A helical minibinder against a WbuC family cupin

An arginine, long and positively charged, stands on a helix near the end of our target, among polar and hydrophobic neighbours. The target is a cupin fold metalloprotein of the WbuC family from a Poribacteria bacterium, possibly just one domain of it. What should a 63-residue minibinder offer this surface?

Target sequence: MKNIESINLEVYVTREKICNISRAEIDFLKGKVNQTERKRIRLCTHKHLEDKLHEMFIVLSKETYIRPHKHVNRIESLHVIEGKARAVFFDEIGNIVQVVPLGDLNSESQFYCRIDEAIYHTILVDSEYFVFHESVEGPFCKSNTIFSSWSPDESDCMSTQEYICNLSRAVHLLK

Starting binder: QEKSERKFIRQMLLRILRNIFFYLLEIEAKTDNPEDKKRLEAMMRIILQLQAILNQMNKEDEQ

The predicted pose of the binder on its target:
């Protein structure tokens, strides 16, 4: 892909000062996502960790596990580009407090979500692929992301599958 | 101090409700009788509603 460069299997970057992204870039990343260990890819359009504005395009597959997490002192937002998912928000001990159905602008679901507080959340992917743009306040600080203690580590494949299944069941019952 | 004590008690209740929810989910998965499954699902919905109420009360105390 001419205008994006791979840093590793999960991370791509842009090199141009004026950055343009089209369906071609998205389709390329979708073709790669299932080859990654974690079933997710991000294309970062910001140039440095010190940048004040971090922006990325993220591709998830239906099998992707996003460990529930929260950001302290960082505002983030997302815009759906393709697919369907549910954003799930939790209290401090892992109980569901809100579920937001996500879909593109042509769907009946929400295409935009802004998180302006430190609240545990995850994404449950419902379509084969889920693609969104994410904006996050920079600079990047690793310590500002806190993973929930009540959810499995990404490395435990059996526990993550069980957790996703149980969570999806709980979300279904809230309907 | 009273707000801190109420929040502590509600957090303990939220933990208990979470444990009950997961036990009900486990029981429901092993249940074959359709009517019993519906009753267990109704119980799980009530647990979720109780959690929502407790979380709302904590949120109001923070205002």
């Amino acid at each position: 892909m001419k205008n994006i460069e791979s840093i590793n299997l999960e991370v791509y970057v842009t090199r141009e000062k004026i950055c343009n992204i089209s369906r071609a870039e998205i389709d390329f990343l979708k073709g790669k996502v299932n080859q990654t260990e974690r079933k997710r890819i991000r294309l970062c359009t910001h140039k440095h960790l010190e940048d004040k504005l971090h922006e990325m395009f993220i591709v998830l597959s239906k099998e992707t596990y996003i460990r529930p997490h929260k950001h302290v002192n960082r505002i983030e937002s997302l815009h759906v580009i393709e697919g369907k998912a549910r954003a799930v928000f939790f209290d401090e001990i892992g109980n569901i407090v809100q579920v937001v159905p996500l879909g593109d602008l042509n769907s009946e679901s929400q295409f935009y979500c802004r998180i302006d507080e430190a609240i545990y959340h995850t994404i449950l992917v419902d379509s084969e692929y889920f693609v969104f743009h994410e904006s996050v306040e920079g600079p990047f600080c690793k310590s500002n992301t806190i993973f929930s203690s009540w959810s499995p580590d990404e490395s435990d494949c059996m526990s993550t599958q069980e957790y996703i299944c149980n969570l999806s069941r709980a979300v279904h019952l809230l309907k | 101090q009273e707000k801190s004590e109420r929040k502590f008690i509600r957090q303990m209740l939220l933990r208990i409700l979470r444990n009950i929810f997961f036990y009900l989910l486990e029981i429901e998965a092993k249940t074959d009788n359709p009517e019993d499954k519906k009753r267990l699902e109704a119980m799980m919905r009530i647990i979720l509603q109780l959690q929502a109420i407790l979380n709302q009360m904590n949120k109001e105390d923070e205002q």

Every structure and outcome here is a model prediction, and experiments might disagree. Each trial mutates the best binder so far, the incumbent, and is compared with it. The starting binder has no reliably predicted position on the target.

Trial 1. Could L25V+A29R give the binder a tighter hold on the target?

Result: Yes, a tighter hold is predicted, and both mutations are kept. The binder now settles into a definite position. On its first helix, Val25 rests against the target's Asn166 and Arg169, while Arg29 grazes Cys165. A compact valine may let the helices approach more closely than leucine does, but we cannot divide the credit between the mutations.

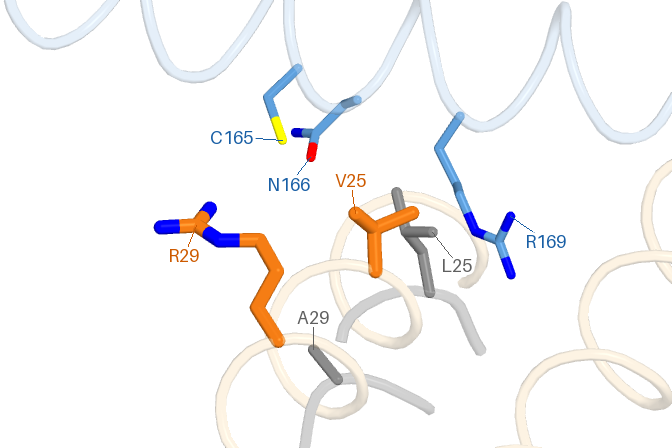
L25V+A29R beside target Cys165, Asn166 and Arg169, with old side chains in gray, new ones in orange and target residues in blue. Only one of the repeated predictions is pictured each time, with dashes for its possible hydrogen bonds; some don't hold up in repeat predictions, and the text doesn't count them.

Trial 2. What is the predicted effect of L14Y+F21P on complex formation?

Result: Complex formation is predicted to be strongly disfavoured. In the incumbent's first helix, Leu14 lies against target loop residues Ile93 and Asn95, and Phe21 covers the target's Ala170 and Leu173. The variant cannot be placed reliably. Proline removes the ring and tends to break helices, a plausible cause, though the bulkier tyrosine may contribute.

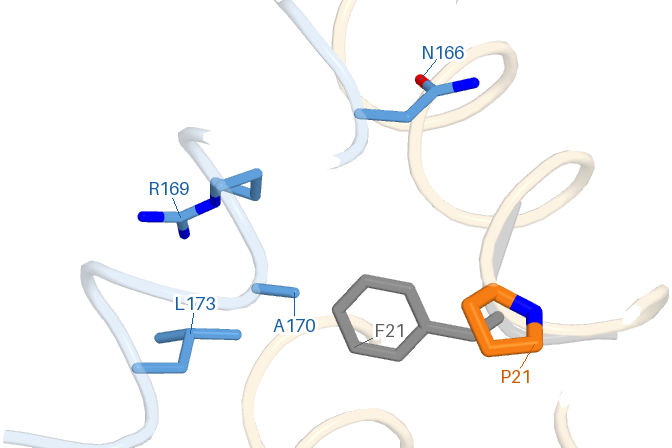
F21P laid onto the incumbent's pose, near target Asn166, Arg169, Ala170 and Leu173.

Trial 3. What is the net effect on binding of E28Q?

Result: A net loss is predicted. Binder Glu28, on the first helix, forms a salt bridge with target Arg169, and with glutamine there the binder's position becomes uncertain. Since glutamine is about the same size but neutral, we can infer that the negative charge matters.

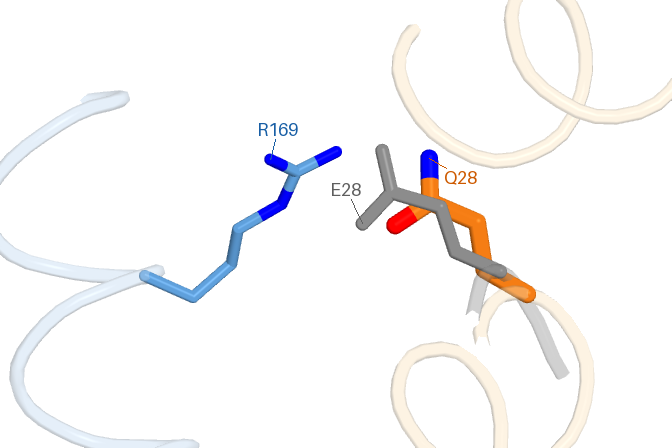
E28Q with target Arg169.

Trial 4. Could R15L+F21V+E41L tighten the binder's grip?

Result: No, a much looser grip is predicted. In the incumbent, Arg15 leans on target Ile93, and Glu41, on the second helix, pairs with target Arg169 and touches Leu173. The variant gives up that charge pair, shrinks the side chain over Ala170 and Leu173, and has no dependable placement. Any of the mutations could be responsible.

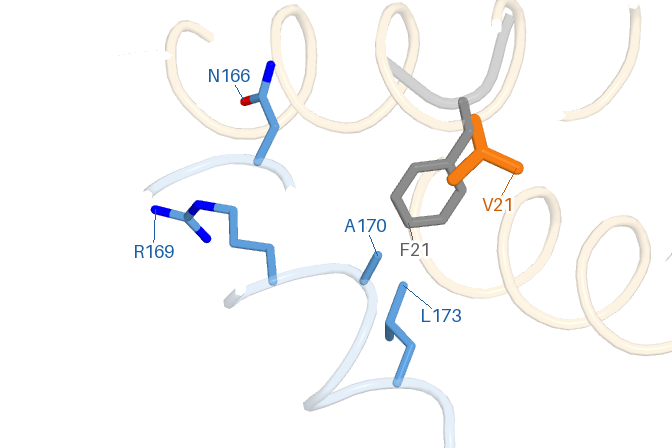
F21V near target Asn166, Arg169, Ala170 and Leu173.

Trial 5. How should we expect R15E+E28D+R29I to affect complex formation?

Result: It is predicted to be strongly disfavoured. The charge beside target Ile93 is reversed, the arginine near Cys165 becomes hydrophobic, and the acid facing Arg169 is shortened. Aspartate may not reach as glutamate does, but with no trustworthy structure for the variant, that remains a guess.

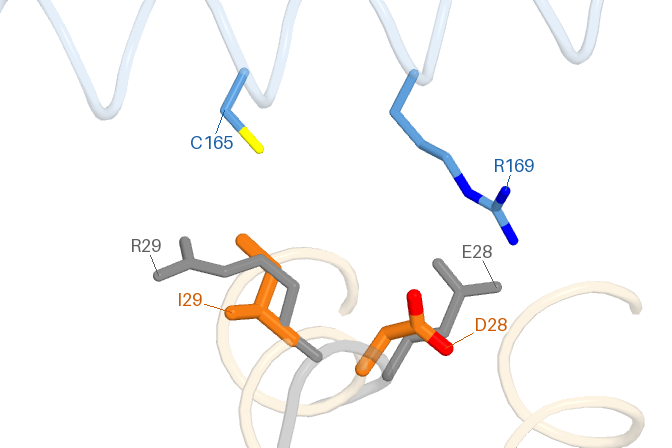
E28D+R29I with target Cys165 and Arg169.

Trial 6. What does binding gain or lose with F21M+E28D+L48F?

Result: The prediction is a net loss. Leu48, on the binder's second helix, nestles against target Leu173 and Leu174. Phenylalanine there and methionine at 21 keep the surface hydrophobic but reshape it, while the acid at 28 is again shorter. The variant finds no clear position, and the individual effects cannot be separated.

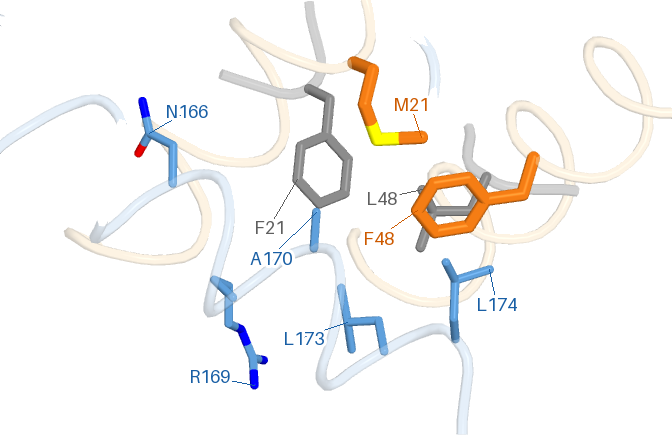
L48F+F21M near target Asn166, Arg169, Ala170, Leu173 and Leu174.

Trial 7. Could F21R strengthen the hold?

Result: No, the predicted hold is far looser. The packing of Phe21 on target Ala170 and Leu173 gives way to an uncertain placement. Arginine brings a charge to a hydrophobic patch, with the target's own positive Arg169 nearby. This lone mutation suggests that the ring suits the patch, as the earlier replacements also hint.

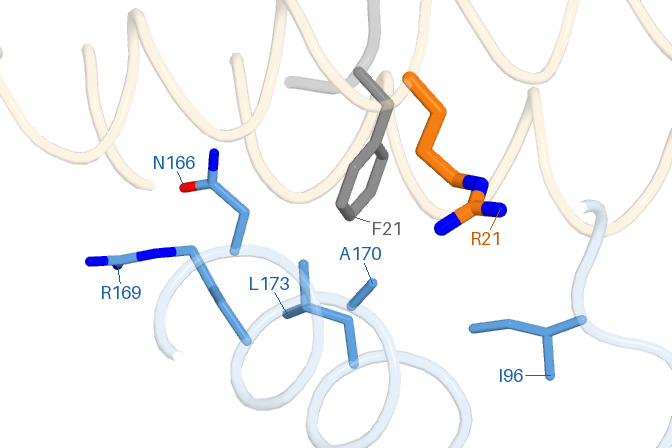
F21R among target Ile96, Asn166, Arg169, Ala170 and Leu173.

Trial 8. What would you predict for complex formation with N55Q?

Result: It is predicted to be strongly favoured, and Gln55 joins the incumbent. On the binder's second helix, Asn55 only brushes the target's Asp91, Asn95 and Ile96. Glutamine hydrogen bonds to Asp91 and to the backbone of Ile96. The amide is the same, so the extra methylene probably supplies the reach it needs.

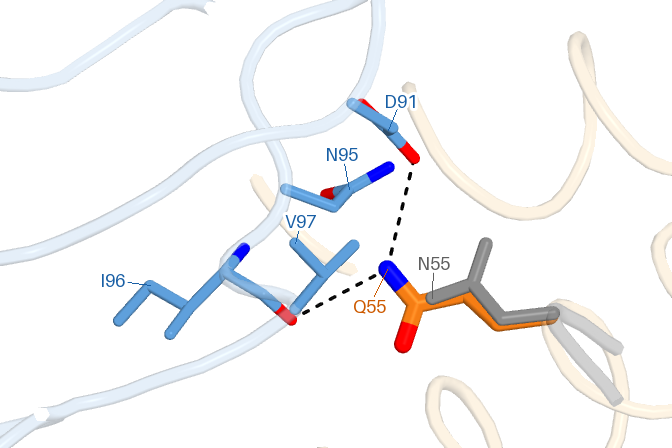
N55Q with target Asp91, Asn95, Ile96 and Val97.

Trial 9. What is the net effect on binding of F22W?

Result: A large net loss is predicted. Phe22, on the first helix, sits against target Tyr163 and Asn166. Tryptophan keeps Asn166 but trades Tyr163 for Leu167. Elsewhere, binder Gln51 gains packing on target Asn95 while Leu14 loses it, and Gln55 loses its hydrogen bond to the Ile96 backbone. In this setting, the larger ring seems to shift the binder at the loop's expense.

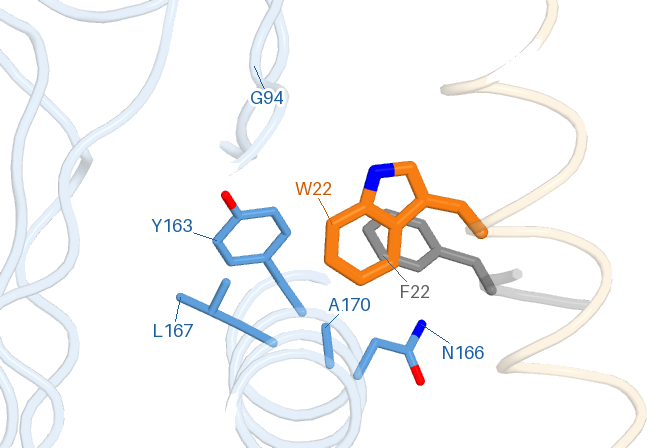
F22W among target Gly94, Tyr163, Asn166, Leu167 and Ala170.

Trial 10. Could R18H+M44Y+R45L give a firmer hold?

Result: No, a much weaker hold is predicted. In the incumbent, Arg18 on the first helix hydrogen bonds to the backbone of target Ile93. On the second helix, Met44 and Arg45 both press on target Leu173, and Arg45 also bonds to its backbone. Leucine's side chain cannot make that bond, and tyrosine may crowd the patch. The variant has no settled position to tell us which change matters.

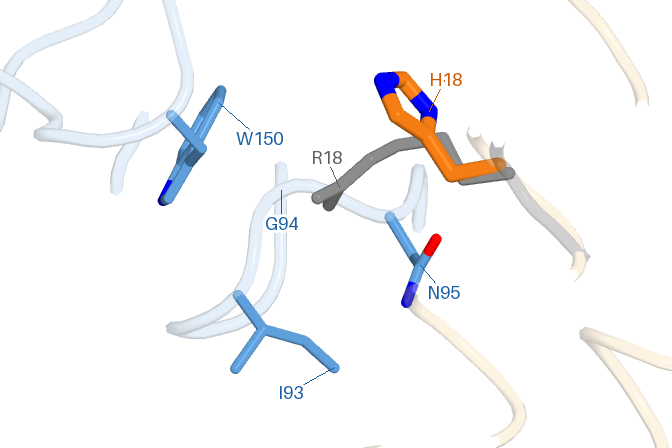
R18H laid onto the incumbent's pose, near target Ile93, Gly94, Asn95 and Trp150.

Trial 11. How is R18H+F22W+Q51V expected to affect complex formation?

Result: Complex formation is predicted to be favoured, and all three mutations are carried forward. His18 exchanges arginine's backbone bond for packing along target Ile93, Gly94 and Asn95. Trp22 now touches Tyr163 as well as Asn166 and Leu167. On the second helix, Val51 rests on target Asn95, where glutamine made a hydrogen bond. Binder Leu14 swaps packing on Asn95 for a backbone hydrogen bond, and Gln55 gains contact with target Val97.

Notice that F22W loses on its own, and R18H loses in other company. Perhaps the shorter side chains at 18 and 51 let the binder stay close to the loop while accommodating tryptophan. The credit belongs to the combination.

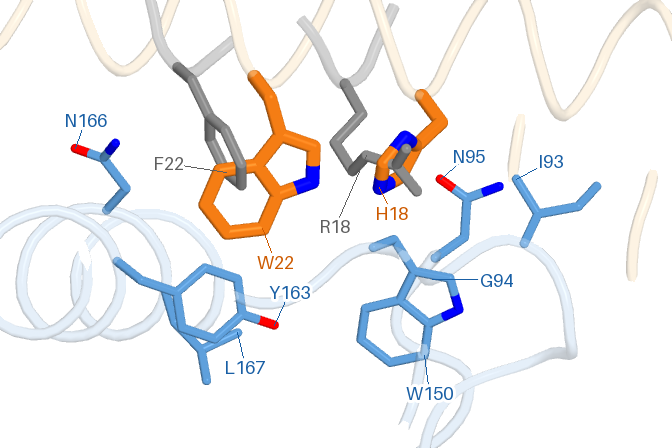
R18H+F22W with target Ile93, Gly94, Asn95, Trp150, Tyr163, Asn166 and Leu167.

Trial 12. What is the net effect on binding of E26D+T31S+I53A+E62A?

Result: A net gain is predicted, and all four enter the incumbent. On the first helix, Asp26 remains near the like charge of target Glu162, as glutamate was, but adds a hydrogen bond to Asn166. Binder Arg29 now lies against target Asn166 and Arg169, and Lys30 forms a salt bridge with Glu162, although Gln55 leaves Val97. Position 31 in the binder's loop and positions 53 and 62 on its second helix make no lasting target contact before or after. E26D is thus the likeliest contributor, though it is not tested alone.

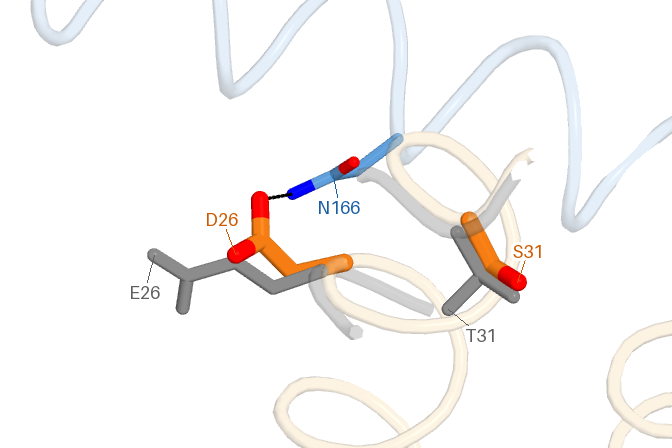
E26D+T31S, with target Asn166.

Trial 13. Could V25H make the hold tighter?

Result: No, it is predicted to be far looser. Val25 fits against target Asn166 and Arg169, whereas the histidine variant cannot be positioned with confidence. A larger, polar ring probably does not fit between the helices, which agrees with the earlier gain when valine replaces leucine alongside A29R.

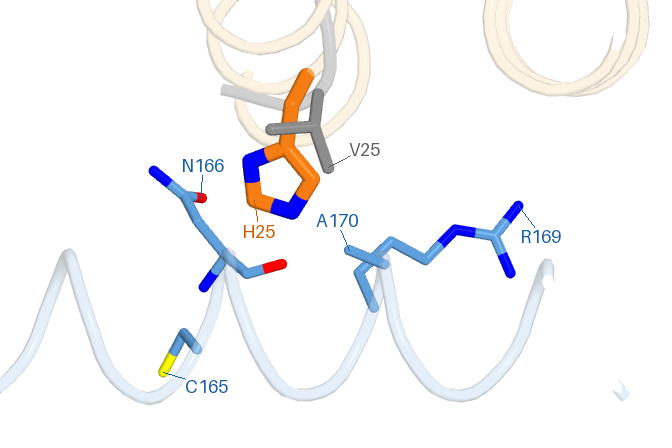
V25H laid onto the incumbent's pose, near target Cys165, Asn166, Arg169 and Ala170.

Trial 14. What do you expect Q11I+W22L+V25I+V51N to do to complex formation?

Result: It is predicted to be strongly disfavoured. Leu22 keeps none of tryptophan's steady contacts, and Ile25 retains target Asn166 but loses Arg169. Asn51 hydrogen bonds to target Asn95 in place of valine's packing, while position 11 skims Ile93 either way. Binder Arg29 gains a salt bridge to Glu162 but leaves Cys165, and the hydrogen bonds from Leu14 to Asn95 and Asp26 to Asn166 disappear. The new polar contacts apparently cannot make up for the poorer fit.

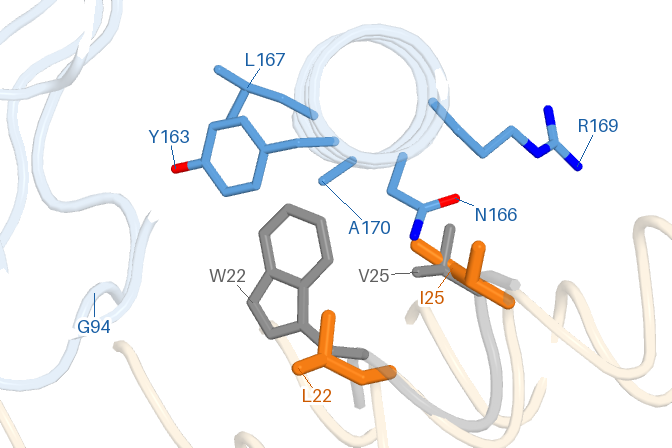
V25I+W22L with target Gly94, Tyr163, Asn166, Leu167, Arg169 and Ala170.

Trial 15. What is the net effect on binding of W22G+D26H+V51Q+Q55E?

Result: The model predicts a large net loss. Gly22, with no side chain, only just meets target Asn166, and neither His26 nor Gln51 holds a steady contact. Glu55 bonds to target Asn95, but gives up glutamine's bonds to Asp91 and Ile96 and puts a negative charge beside Asp91. Binder Phe21 gains contact with Arg169, yet Arg15 and His18 lose their packing on Ile93, and Leu14 loses its bond to Asn95. Both the missing ring and the charge repulsion are plausible causes.

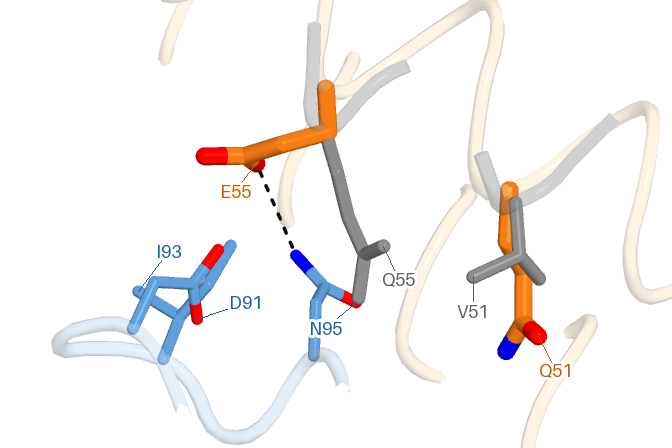
Q55E+V51Q, with the old binder laid onto the new pose, near target Asp91, Ile93 and Asn95.

Trial 16. Could Q11D+H18T+F21L+W22F give the binder a tighter hold?

Result: No, a much looser hold is predicted. Thr18 keeps a hydrogen bond that histidine makes to target Asn95, but loses the packing along Ile93, Gly94 and Asn95. Leu21 loses phenylalanine's contact with Ala170, and the Leu14 backbone bond also goes. Phe22 touches the same residues as tryptophan, and Asp11 still just skims Ile93, so the contacts point toward positions 18 and 21 without proving either responsible.

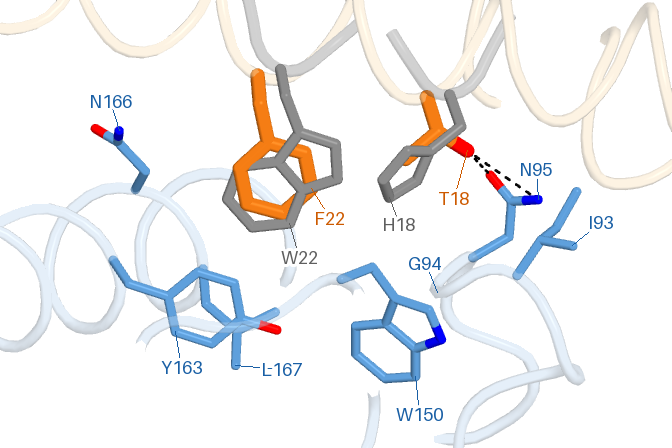
W22F+H18T with target Ile93, Gly94, Asn95, Trp150, Tyr163, Asn166 and Leu167.

The best design overall comes from trial 12. It carries R18H+F22W+L25V+E26D+A29R+T31S+Q51V+I53A+N55Q+E62A and is predicted to bind far better than the starting binder, with a confidently modelled interface.

Final binder: QEKSERKFIRQMLLRILHNIFWYLVDIERKSDNPEDKKRLEAMMRIILQLVAALQQMNKEDAQ

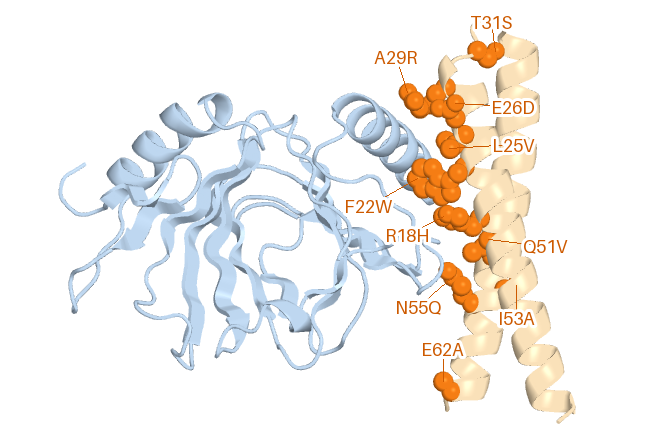
The final complex, with the target in pale blue, the binder in pale orange and side chains that differ from the start as orange spheres.

So what does this target want? Along its helix, the predictions favour a phenylalanine at binder position 21 over Ala170, an aromatic ring at 22 against Tyr163, Asn166 and Leu167, and a compact valine at 25. Around these, the binder's Glu28 and Glu41 pair with target Arg169, Lys30 pairs with Glu162, and Asp26 and Arg29 hydrogen bond to Asn166. Binder Met44, Arg45 and Leu48 cover the target's Leu173, though none is tested alone.

At the target's loop, the predictions favour a neutral amide at binder position 55, long enough to reach Asp91 and the Ile96 backbone. The binder's Leu14, Arg15, His18 and Val51 complete the fit along target Ile93 to Asn95.

The predictions argue most directly against arginine at binder position 21, histidine at 25 and removing the charge at 28. Combined mutations also caution against proline in the first helix, losing the ring at 22 and an acid at 55. Tryptophan at 22 is favoured only together with His18 and Val51, so judge a large side chain by its effect on the whole interface.